Substitutions in a nanobody directed against a Helobdella robusta SH2 domain

The target was an SH2 domain-containing protein from Helobdella robusta, represented by what may be a single domain of it: MLIRWYHGPITRQEAESRLRNEREGSYLIRNSESNRLDYSLSIKSSNGCVHLKIVTNHEGRFILGQCSQPFASVPKMIQYYTLNKLPIKGAEHMSLTFPVGY

The starting nanobody, numbered sequentially rather than by an antibody scheme, was: DVQLVESGGGLVHPGGSLRLSCAASGRGFFKRTVGWFRQAPGKDREFVAAINLALEIIYYADSVQGRFTISRDNDKNSVYLQMNSLKPEDTAVYYCAAGDNSFPSDRAEDYDYWGRGTQVTVSS

A model of the two together, with the target as the first chain:
């Protein structure tokens, strides 16, 4: 069974490989390499891939990078950013448009 | 490190219900997969249910589907197992376990932290 946007503990380089031929706005979620309990969002932009950590605040809510509003879960964060621009320098024109299947 | 404490076990008649709780200490519990396992005397440990709180993924063993419900309370840092329509074969020590932030697993070796267990006995 394919999980549409969650790819598990793949590396940053493998994420870039999976996004190489995808359109701008294609994305996936993976486990963070630097912190085993965090996730990362990898997204295809016009200048290659952008990788953002999904971390938690002191209340246990999920934050994209350092700047987003808090979310109750990763799926809720993804849902929000399918309809809203990413809060990231270099990707402010983008939303999460095309989930990449695993 | 995560510490897990189960509660809510007891003696019930067949057809009865119990609600087990798994209370956790430590930051990051809501990011981890949390599983329930059980072990009856003389048998191997058996998967019951698991939830990844961060990814909102839930998985049940076939033997309990439709009768048991796993849920969470993020405010209390707890996971629950509501057990309905209990049968004598549900008699076991029930263990709460926590793993990493990956997809929920039905394999006990994928879980790093374990509670001490709570006894559930279903008997006439």
């Amino acid at each position: 069974m394919l999980i549409r946007w969650y790819h598990g503990p793949i590396t940053r380089q493998e994420a870039e490989s999976r996004l190489r031929n995808e359109r701008e706005g294609s994305y996936l979620i993976r486990n963070s390499e630097s912190n085993r309990l965090d996730y990362s969002l990898s997204i295809k932009s016009s200048n290659g891939c952008v990788h953002l950590k999904i971390v938690t605040n002191h209340e246990g809510r999920f934050i994209l990078g350092q700047c987003s509003q808090p979310f109750a879960s990763v799926p809720k964060m993804i849902q929000y950013y399918t309809l809203n621009k990413l809060p990231i320098k270099g990707a402010e024109h983008m939303s999460l448009t095309f989930p990449v299947g695993y | 490190d995560v510490q897990l404490v189960e509660s809510g076990g007891g003696l019930v008649h067949p057809g009865g219900s119990l609600r087990l709780s798994c209370a956790a200490s430590g930051r990051g519990f809501f990011k981890r997969t949390v599983g329930w396992f059980r072990q009856a005397p003389g048998k191997d440990r058996e998967f019951v249910a698991a939830i990844n709180l961060a990814l909102e993924i839930i998985y049940y063993a076939d033997s309990v589907q439709g009768r048991f419900t796993i849920s969470r309370d993020n405010d209390k840092n707890s996971v629950y197992l509501q057990m309905n329509s209990l049968k004598p074969e549900d008699t076991a020590v029930y263990y709460c376990a926590a793993g990493d932030n990956s997809f929920p697993s039905d394999r006990a070796e994928d879980y790093d932290y374990w509670g001490r267990g709570t006894q559930v006995t279903v008997s006439s």

All structures and binding outcomes described here were predicted by computation, and none was measured.

The first design combined R32S in CDR1 with S102N in CDR3. Binder Arg32 had rested against target Leu37, near the like-charged Arg36, and binder Ser102 had hydrogen-bonded to target Asn31. The variant was dropped, as it was predicted to bind far worse than the start. It could not be placed reliably on the target, so any relief of charge repulsion was apparently outweighed by other effects.

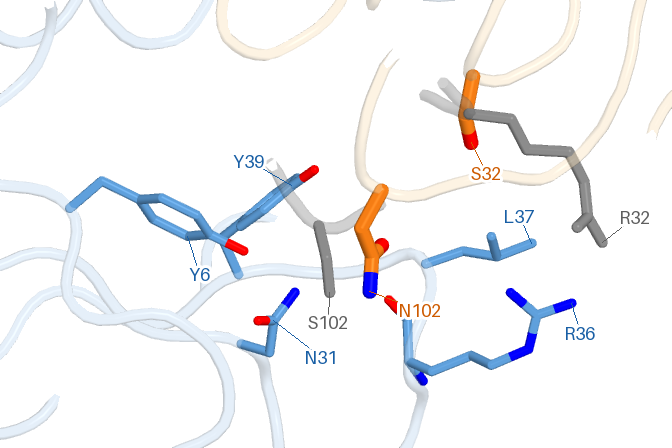
S102N and R32S near target Asn31, Arg36 and Leu37, with old side chains in gray, new ones in orange and target residues in blue. Dashes in these pictures mark polar contacts in a single prediction; only those that persist from model to model count as bonds in the text.

R27I and L55F were next made in the starting sequence. Arg27 in CDR1 had no stable contact, whereas Leu55 in CDR2 lay against target Tyr6, Tyr39 and Val74. The change seemed to hurt predicted binding severely, and no dependable complex emerged. This hydrophobic site may suit a branched leucine better than a rigid ring, although R27I could also have contributed.

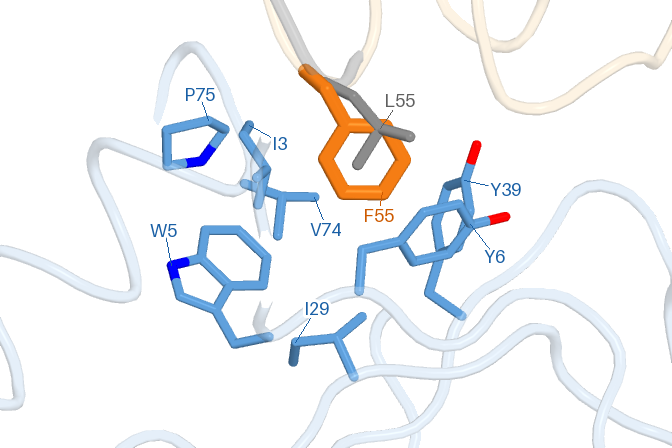
L55F among target Trp5, Tyr6, Tyr39 and Val74.

Another design paired R27L, at the same noncontacting position, with A54M. Ala54 in CDR2 had touched target Tyr39 and Phe62 while its backbone hydrogen-bonded to that of target Val74. In predicted binding, the variant was greatly impaired, and its placement was uncertain. Such a close backbone approach plausibly left little room for methionine.

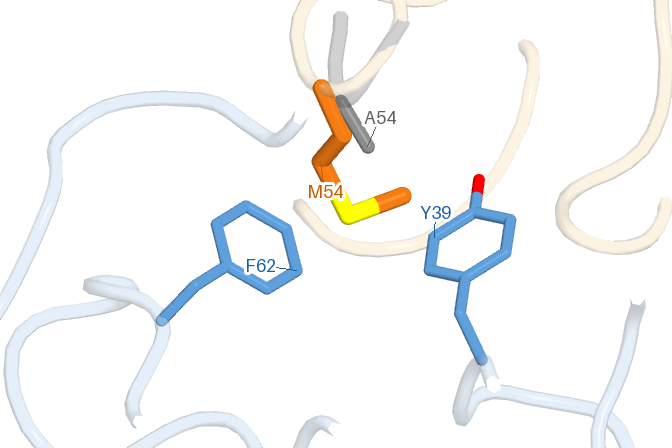
A54M beside target Tyr39 and Phe62.

N52A was then combined with N101F. Asn52 in CDR2 had only grazed target Tyr39, while Asn101 in CDR3 hydrogen-bonded to target Asn31, Tyr39 and the backbone of Arg36 and Asp38, and also touched Leu37. The mutant looked like a step backward in the predictions, with no reliable binding mode. Phenylalanine cannot reproduce the hydrogen bonds of an amide side chain, which probably accounted for part of the loss.

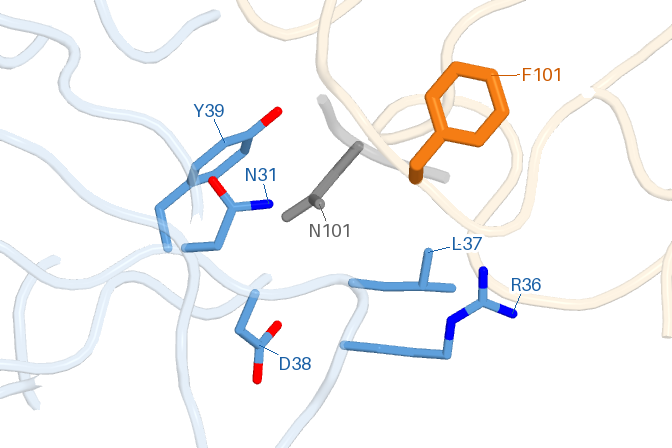
N101F laid onto the earlier design's pose, near target Asn31, Arg36, Leu37, Asp38 and Tyr39.

The next design carried I57L and S102G. Ile57 in CDR2 had no persistent partner, and Ser102 had its hydrogen bond to target Asn31. Predicted affinity turned out higher, and this design became the running best. Leu57 now reached target Ile3, while Gly102 lightly brushed target Tyr6. Leucine's different branching may have added hydrophobic contact, or glycine may have relaxed the loop, but the two effects were not separated.

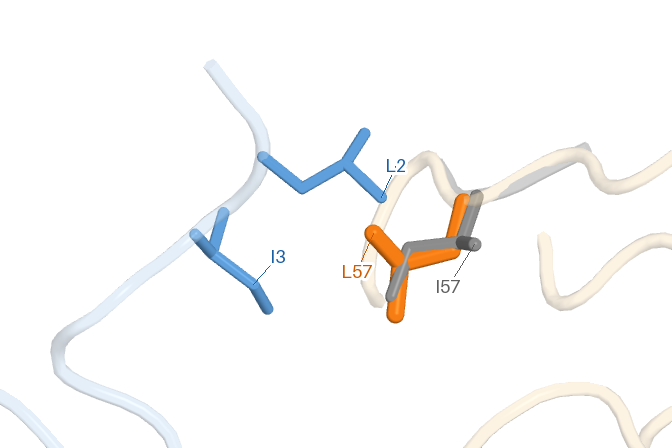
I57L beside target Leu2 and Ile3.

On this background, R32K and L57F replaced the arginine lying against target Leu37 and the leucine touching target Ile3. Their computed effect on binding was strongly unfavorable, and no trustworthy arrangement was found. Keeping a positive charge at one position and a hydrophobic group at the other was insufficient, which suggested that shape mattered at one or both.

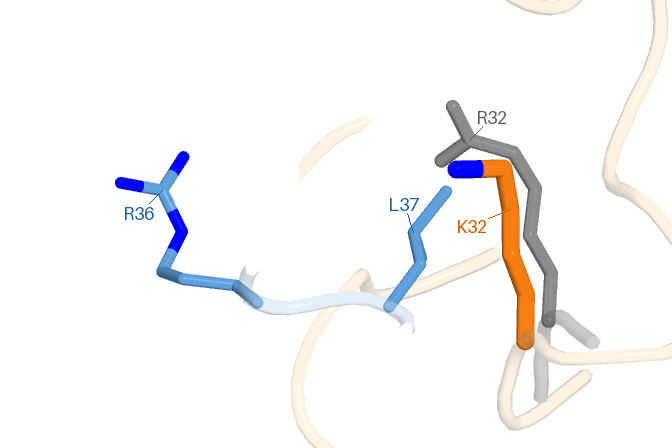
R32K near target Arg36 and Leu37.

A54W and L57V altered the alanine beside target Tyr39 and Phe62 and the leucine on target Ile3. The variant was discarded, with far weaker predicted binding than the running best and no well-defined complex. Like methionine, tryptophan was probably too large for binder position 54, and the shorter valine may also have fallen short of Ile3.

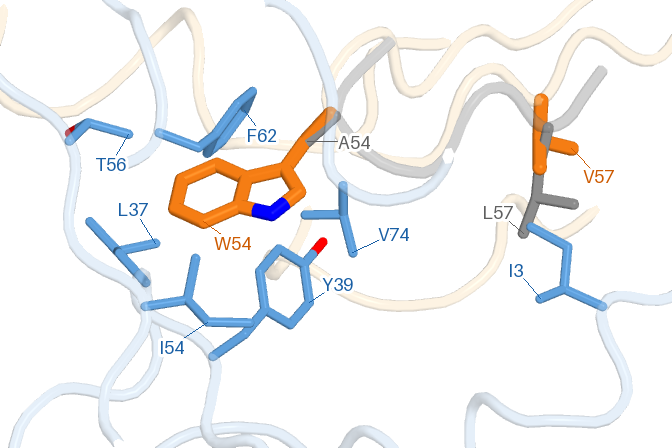
A54W and L57V with target Ile3, Tyr39, Phe62 and Val74.

L55A and E56Q changed adjacent CDR2 residues. In the running best, Leu55 contacted target Ile3, Tyr6 and Tyr39, while Glu56 hydrogen-bonded to target Ser73, lay against Pro75 and formed a salt bridge with Lys76. The pair seemed to do great harm to predicted binding, leaving the nanobody without a settled position. Alanine would bury less hydrophobic surface and glutamine would forfeit the charge pair, and either loss could have been responsible.

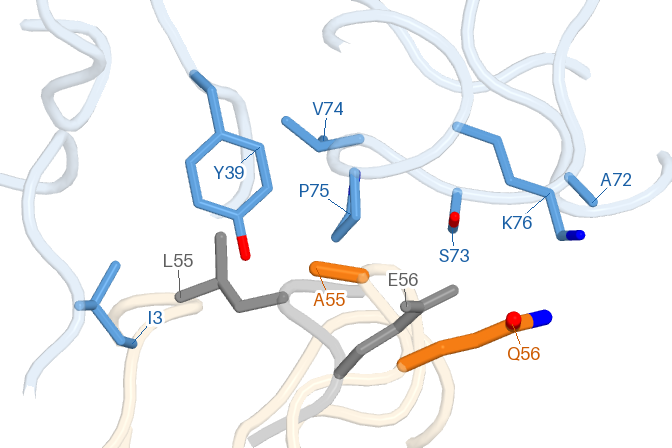
L55A and E56Q near target Tyr39, Ser73, Val74, Pro75 and Lys76.

K31L was tested with N101R. Binder Lys31 had formed a salt bridge with target Asp38, hydrogen-bonded to target Thr56 and touched Leu37, while binder Asn101 held its polar network around target Asn31 and the Arg36 loop. Modelled binding was impaired. Leu31 contacted target Leu37, Thr56 and Phe62, and Arg101 merely leaned on target Arg36, which gained a salt bridge to binder Asp100 and no longer lay near binder Arg32. These gains apparently failed to repay the lost polar bonds and the loss of contact between binder Leu55 and target Ile3.

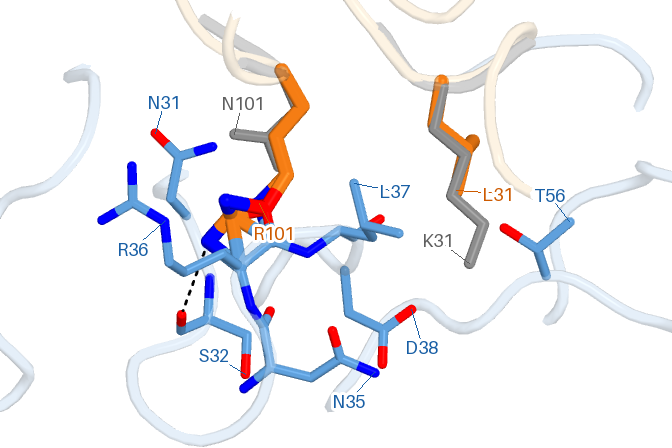
K31L and N101R near target Asn31, Arg36, Leu37, Asp38 and Thr56.

R32N and E56Q removed two binder charges, those of the arginine on target Leu37 and the glutamate paired with target Lys76. The mutant looked like a large step backward in predicted binding, and its contacts could not be assigned. Again, removing the positive charge near target Arg36 brought no net benefit, though a cost from E56Q could have masked one.

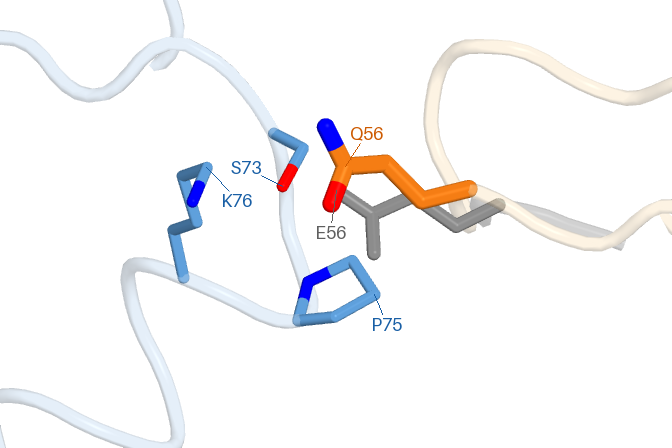
E56Q beside target Ser73, Pro75 and Lys76.

The following design introduced N52R and D112K. Asn52 had made only marginal contact with target Tyr39, and Asp112 in CDR3 had formed a salt bridge with target Arg36. Computed affinity turned out higher, and both substitutions entered the running best. The nanobody shifted, bringing Arg52 against target Tyr6 and leaving Lys112 without a steady partner. Binder Phe30, Leu55 and Leu57 gained contacts with target Phe62, Trp5 and Tyr6, respectively, and binder Arg32 was no longer close to target Arg36. Broader packing on aromatic residues may have offset the loss of the Asp112 and Glu56 salt bridges and of the Leu55 contact with target Ile3.

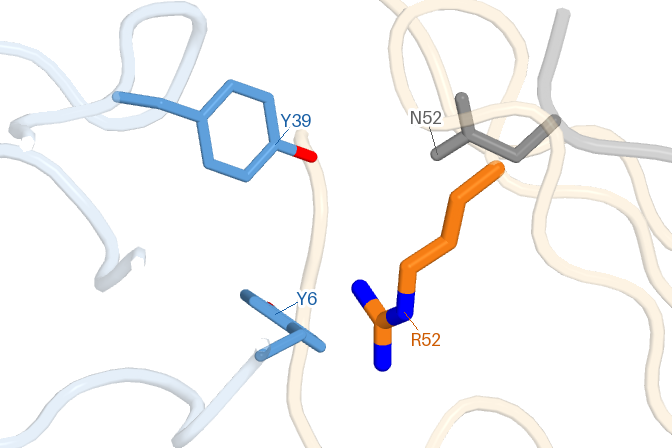
N52R beside target Tyr6 and Tyr39.

R52L and E56W then replaced the arginine on target Tyr6 and the glutamate that still engaged target Ser73 and Pro75. The predicted effect was highly unfavorable, with no credible docking arrangement. Leucine may have lacked the reach to cover the tyrosine ring, and a bulky indole was probably a poor substitute for a carboxylate accepting a hydrogen bond.

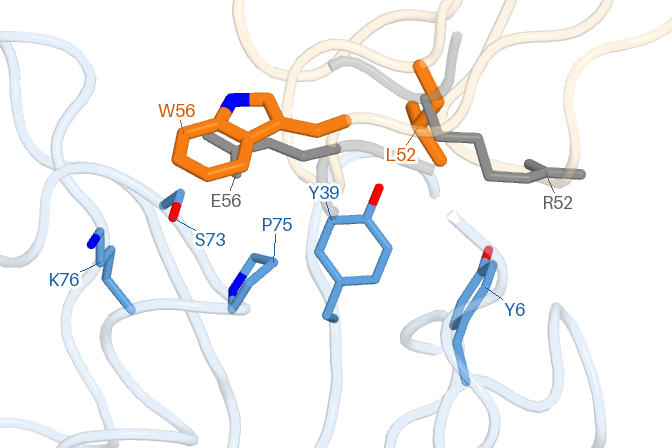
R52L and E56W with target Tyr6, Tyr39, Ser73, Pro75 and Lys76.

L55Y was combined with Y59F in CDR2. Leu55 now sat among target Trp5, Tyr6, Tyr39 and Val74, whereas Tyr59 only skimmed target Tyr6. The variant was set aside, as it was expected to bind far worse, and its orientation was unresolved. Together with L55F, this suggested that the site disfavored aromatic side chains, although neither substitution was tested alone.

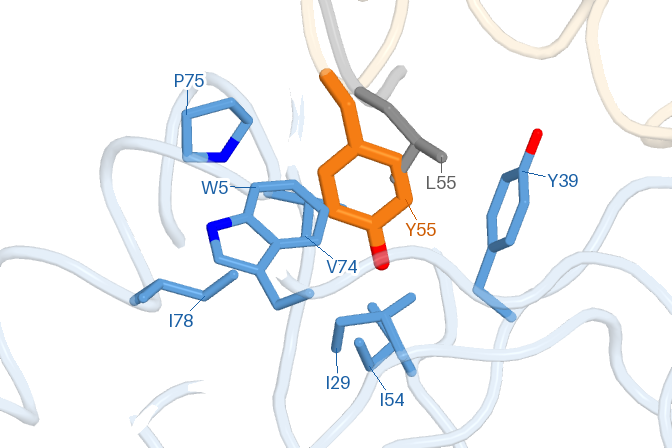
L55Y laid onto the earlier design's pose, among target Trp5, Ile29, Tyr39 and Val74.

R32Y and G102Q enlarged or reshaped two residues facing the same target loop, where Arg32 contacted target Leu37 and Gly102 just reached target Arg36. The change seemed to hurt modelled binding badly, and no reliable interface formed. Glutamine may have crowded the loop, or tyrosine may have failed to reproduce the packing of the flexible arginine.

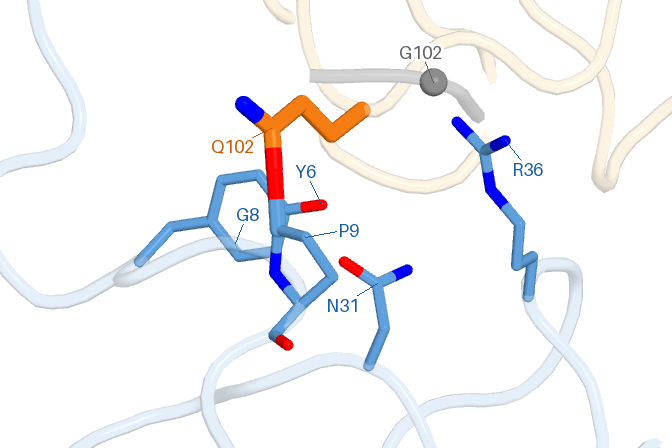
G102Q near target Tyr6, Pro9, Asn31 and Arg36.

F30L and E56F came next. Phe30 in CDR1 had covered target Thr56, Gly60 and Phe62, and binder Glu56 had hydrogen-bonded to target Ser73 beside Pro75. Predicted binding was severely impaired, without a clear bound geometry. The smaller leucine probably covered less surface, while phenylalanine could not keep the bond to the serine.

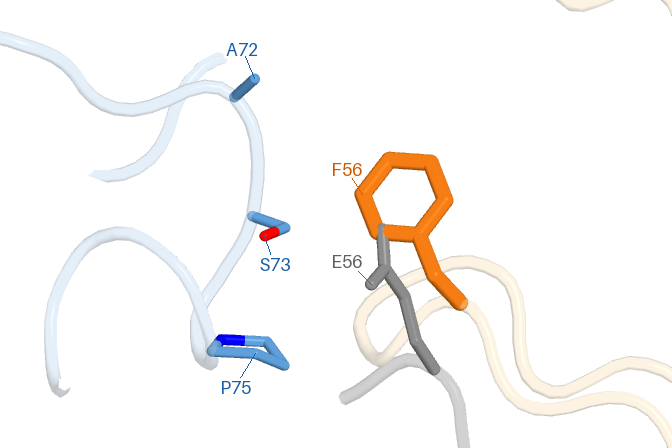
E56F beside target Ala72, Ser73 and Pro75.

The reversion L57I was paired with N101R. Leu57 had touched target Ile3 and Tyr6, and Asn101 had hydrogen-bonded with target Asn31, Arg36 and Tyr39. By prediction, the mutant looked like a major setback, and it could not be positioned with confidence. As in the earlier N101R design, a long cationic side chain appeared ill suited to a compact polar site beside a target arginine, though the reversion may have added to the cost.

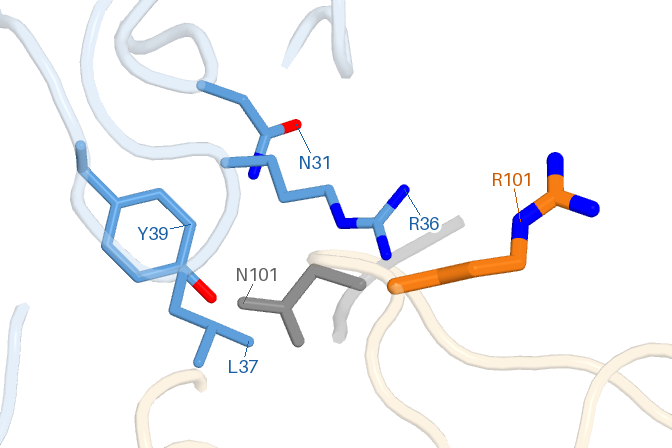
N101R among target Asn31, Arg36, Leu37 and Tyr39.

R52L was also tried with E56Q, again altering the contacts with target Tyr6 and with target Ser73 and Pro75. Predicted affinity turned out far lower, and no consistent complex was obtained. Because glutamine is close to glutamate in size, bulk was an unlikely explanation here, which pointed instead to the loss of the arginine, the negative charge or both.

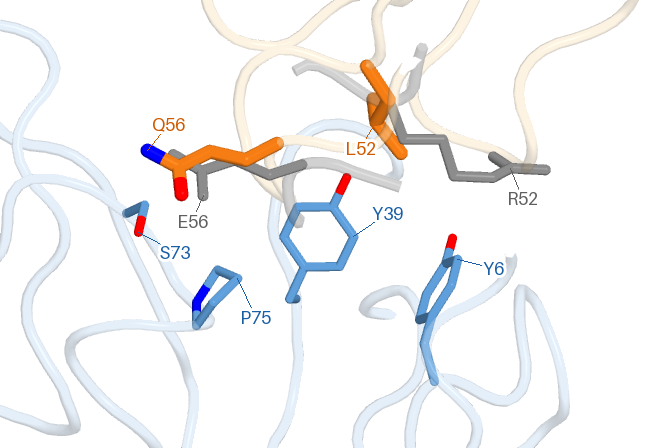
R52L and E56Q near target Tyr6, Tyr39, Ser73 and Pro75.

P104S and S105P moved a proline one place along CDR3, where neither original residue had steady contact with the target. The computed effect on binding was favorable, and the pair joined the running best. Neither new residue engaged the target. However, binder Asn101 now bonded to the backbone of target Arg36 through its own backbone and gained a hydrogen bond to that of Leu37. Binder Lys31 exchanged packing on target Thr56 for Phe62, and binder Leu57 left target Ile3. Since proline restricts backbone geometry, its relocation may have helped indirectly by reshaping the loop that presents Asn101.

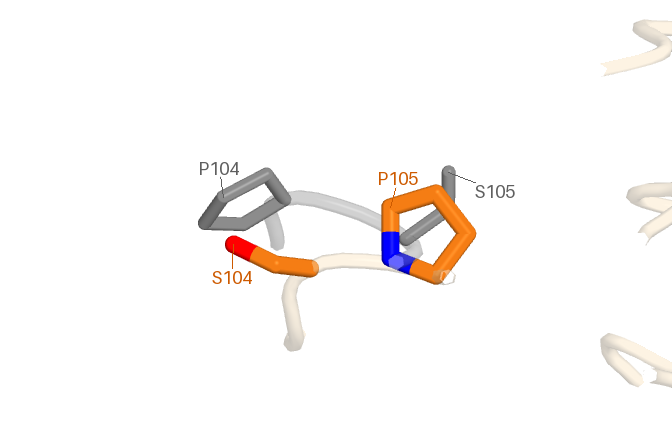
P104S and S105P, with no target residue close enough to be drawn.

G102S and D110E were then introduced in CDR3. The Gly102 backbone had hydrogen-bonded to target Arg36, and Asp110 had no regular contact. The variant brought no appreciable predicted gain or loss, and the running best was retained. Ser102 grazed target Pro9, Asn31 and Arg36, Glu110 remained unengaged, and binder Leu57 regained target Ile3. Position 102 thus appeared to accept either small residue.

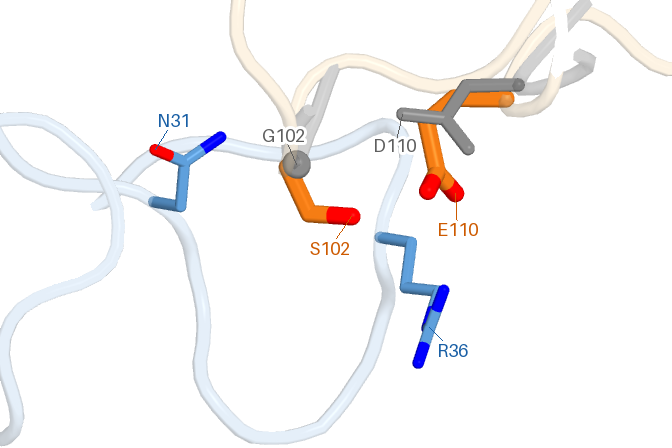
G102S and D110E, shown with target Asn31 and Arg36.

The best design overall carried N52R, I57L, S102G, P104S, S105P and D112K. It had a confidently modelled interface and was predicted to bind far better than the start. Its sequence was: DVQLVESGGGLVHPGGSLRLSCAASGRGFFKRTVGWFRQAPGKDREFVAAIRLALELIYYADSVQGRFTISRDNDKNSVYLQMNSLKPEDTAVYYCAAGDNGFSPDRAEDYKYWGRGTQVTVSS

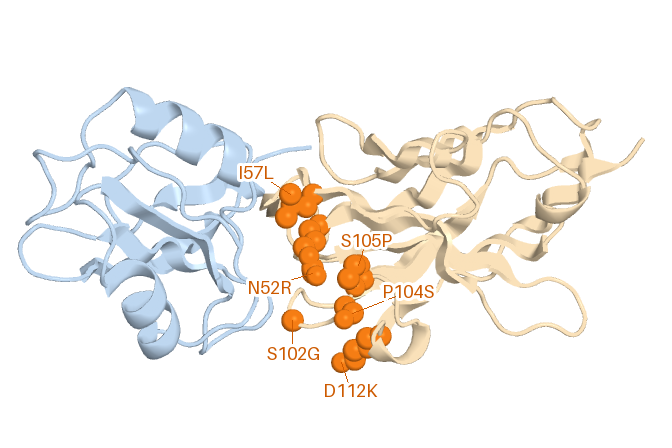
The whole final complex, with the target in pale blue, the binder in pale orange and side chains that differ from the start as orange spheres.

Taken together, the predictions favored a binder whose CDR2 fitted closely against the target's aromatic surface. This meant a small alanine at position 54, beside target Tyr39 and Phe62 and backbone-bonded to Val74, and a leucine at 55 among target Trp5, Tyr6, Tyr39 and Val74. Binder Arg52 and Leu57 added cover over target Tyr6, while Glu56 supplied a carboxylate for target Ser73 and, once more in the best design, Lys76. In CDR1, the favored residues were an aromatic Phe30 over target Thr56, Gly60 and Phe62, a cationic Lys31 for target Asp38, and Arg32 against target Leu37. In CDR3, they were a compact, hydrogen-bonding Asn101, a glycine or serine at 102 and a proline at 105 rather than 104, with Asp100 pairing with target Arg36.

The predictions disfavored designs with bulk at binder position 54, an aromatic or truncated residue at 55, a side chain larger than serine at 102, or replacements for Arg32, Arg52, Glu56, Leu57 or Asn101. Because every substitution was made as part of a pair, these preferences remain inferences. Overall, they favored close shape matching and a well-presented polar loop over added hydrophobic bulk or the preservation of every salt bridge.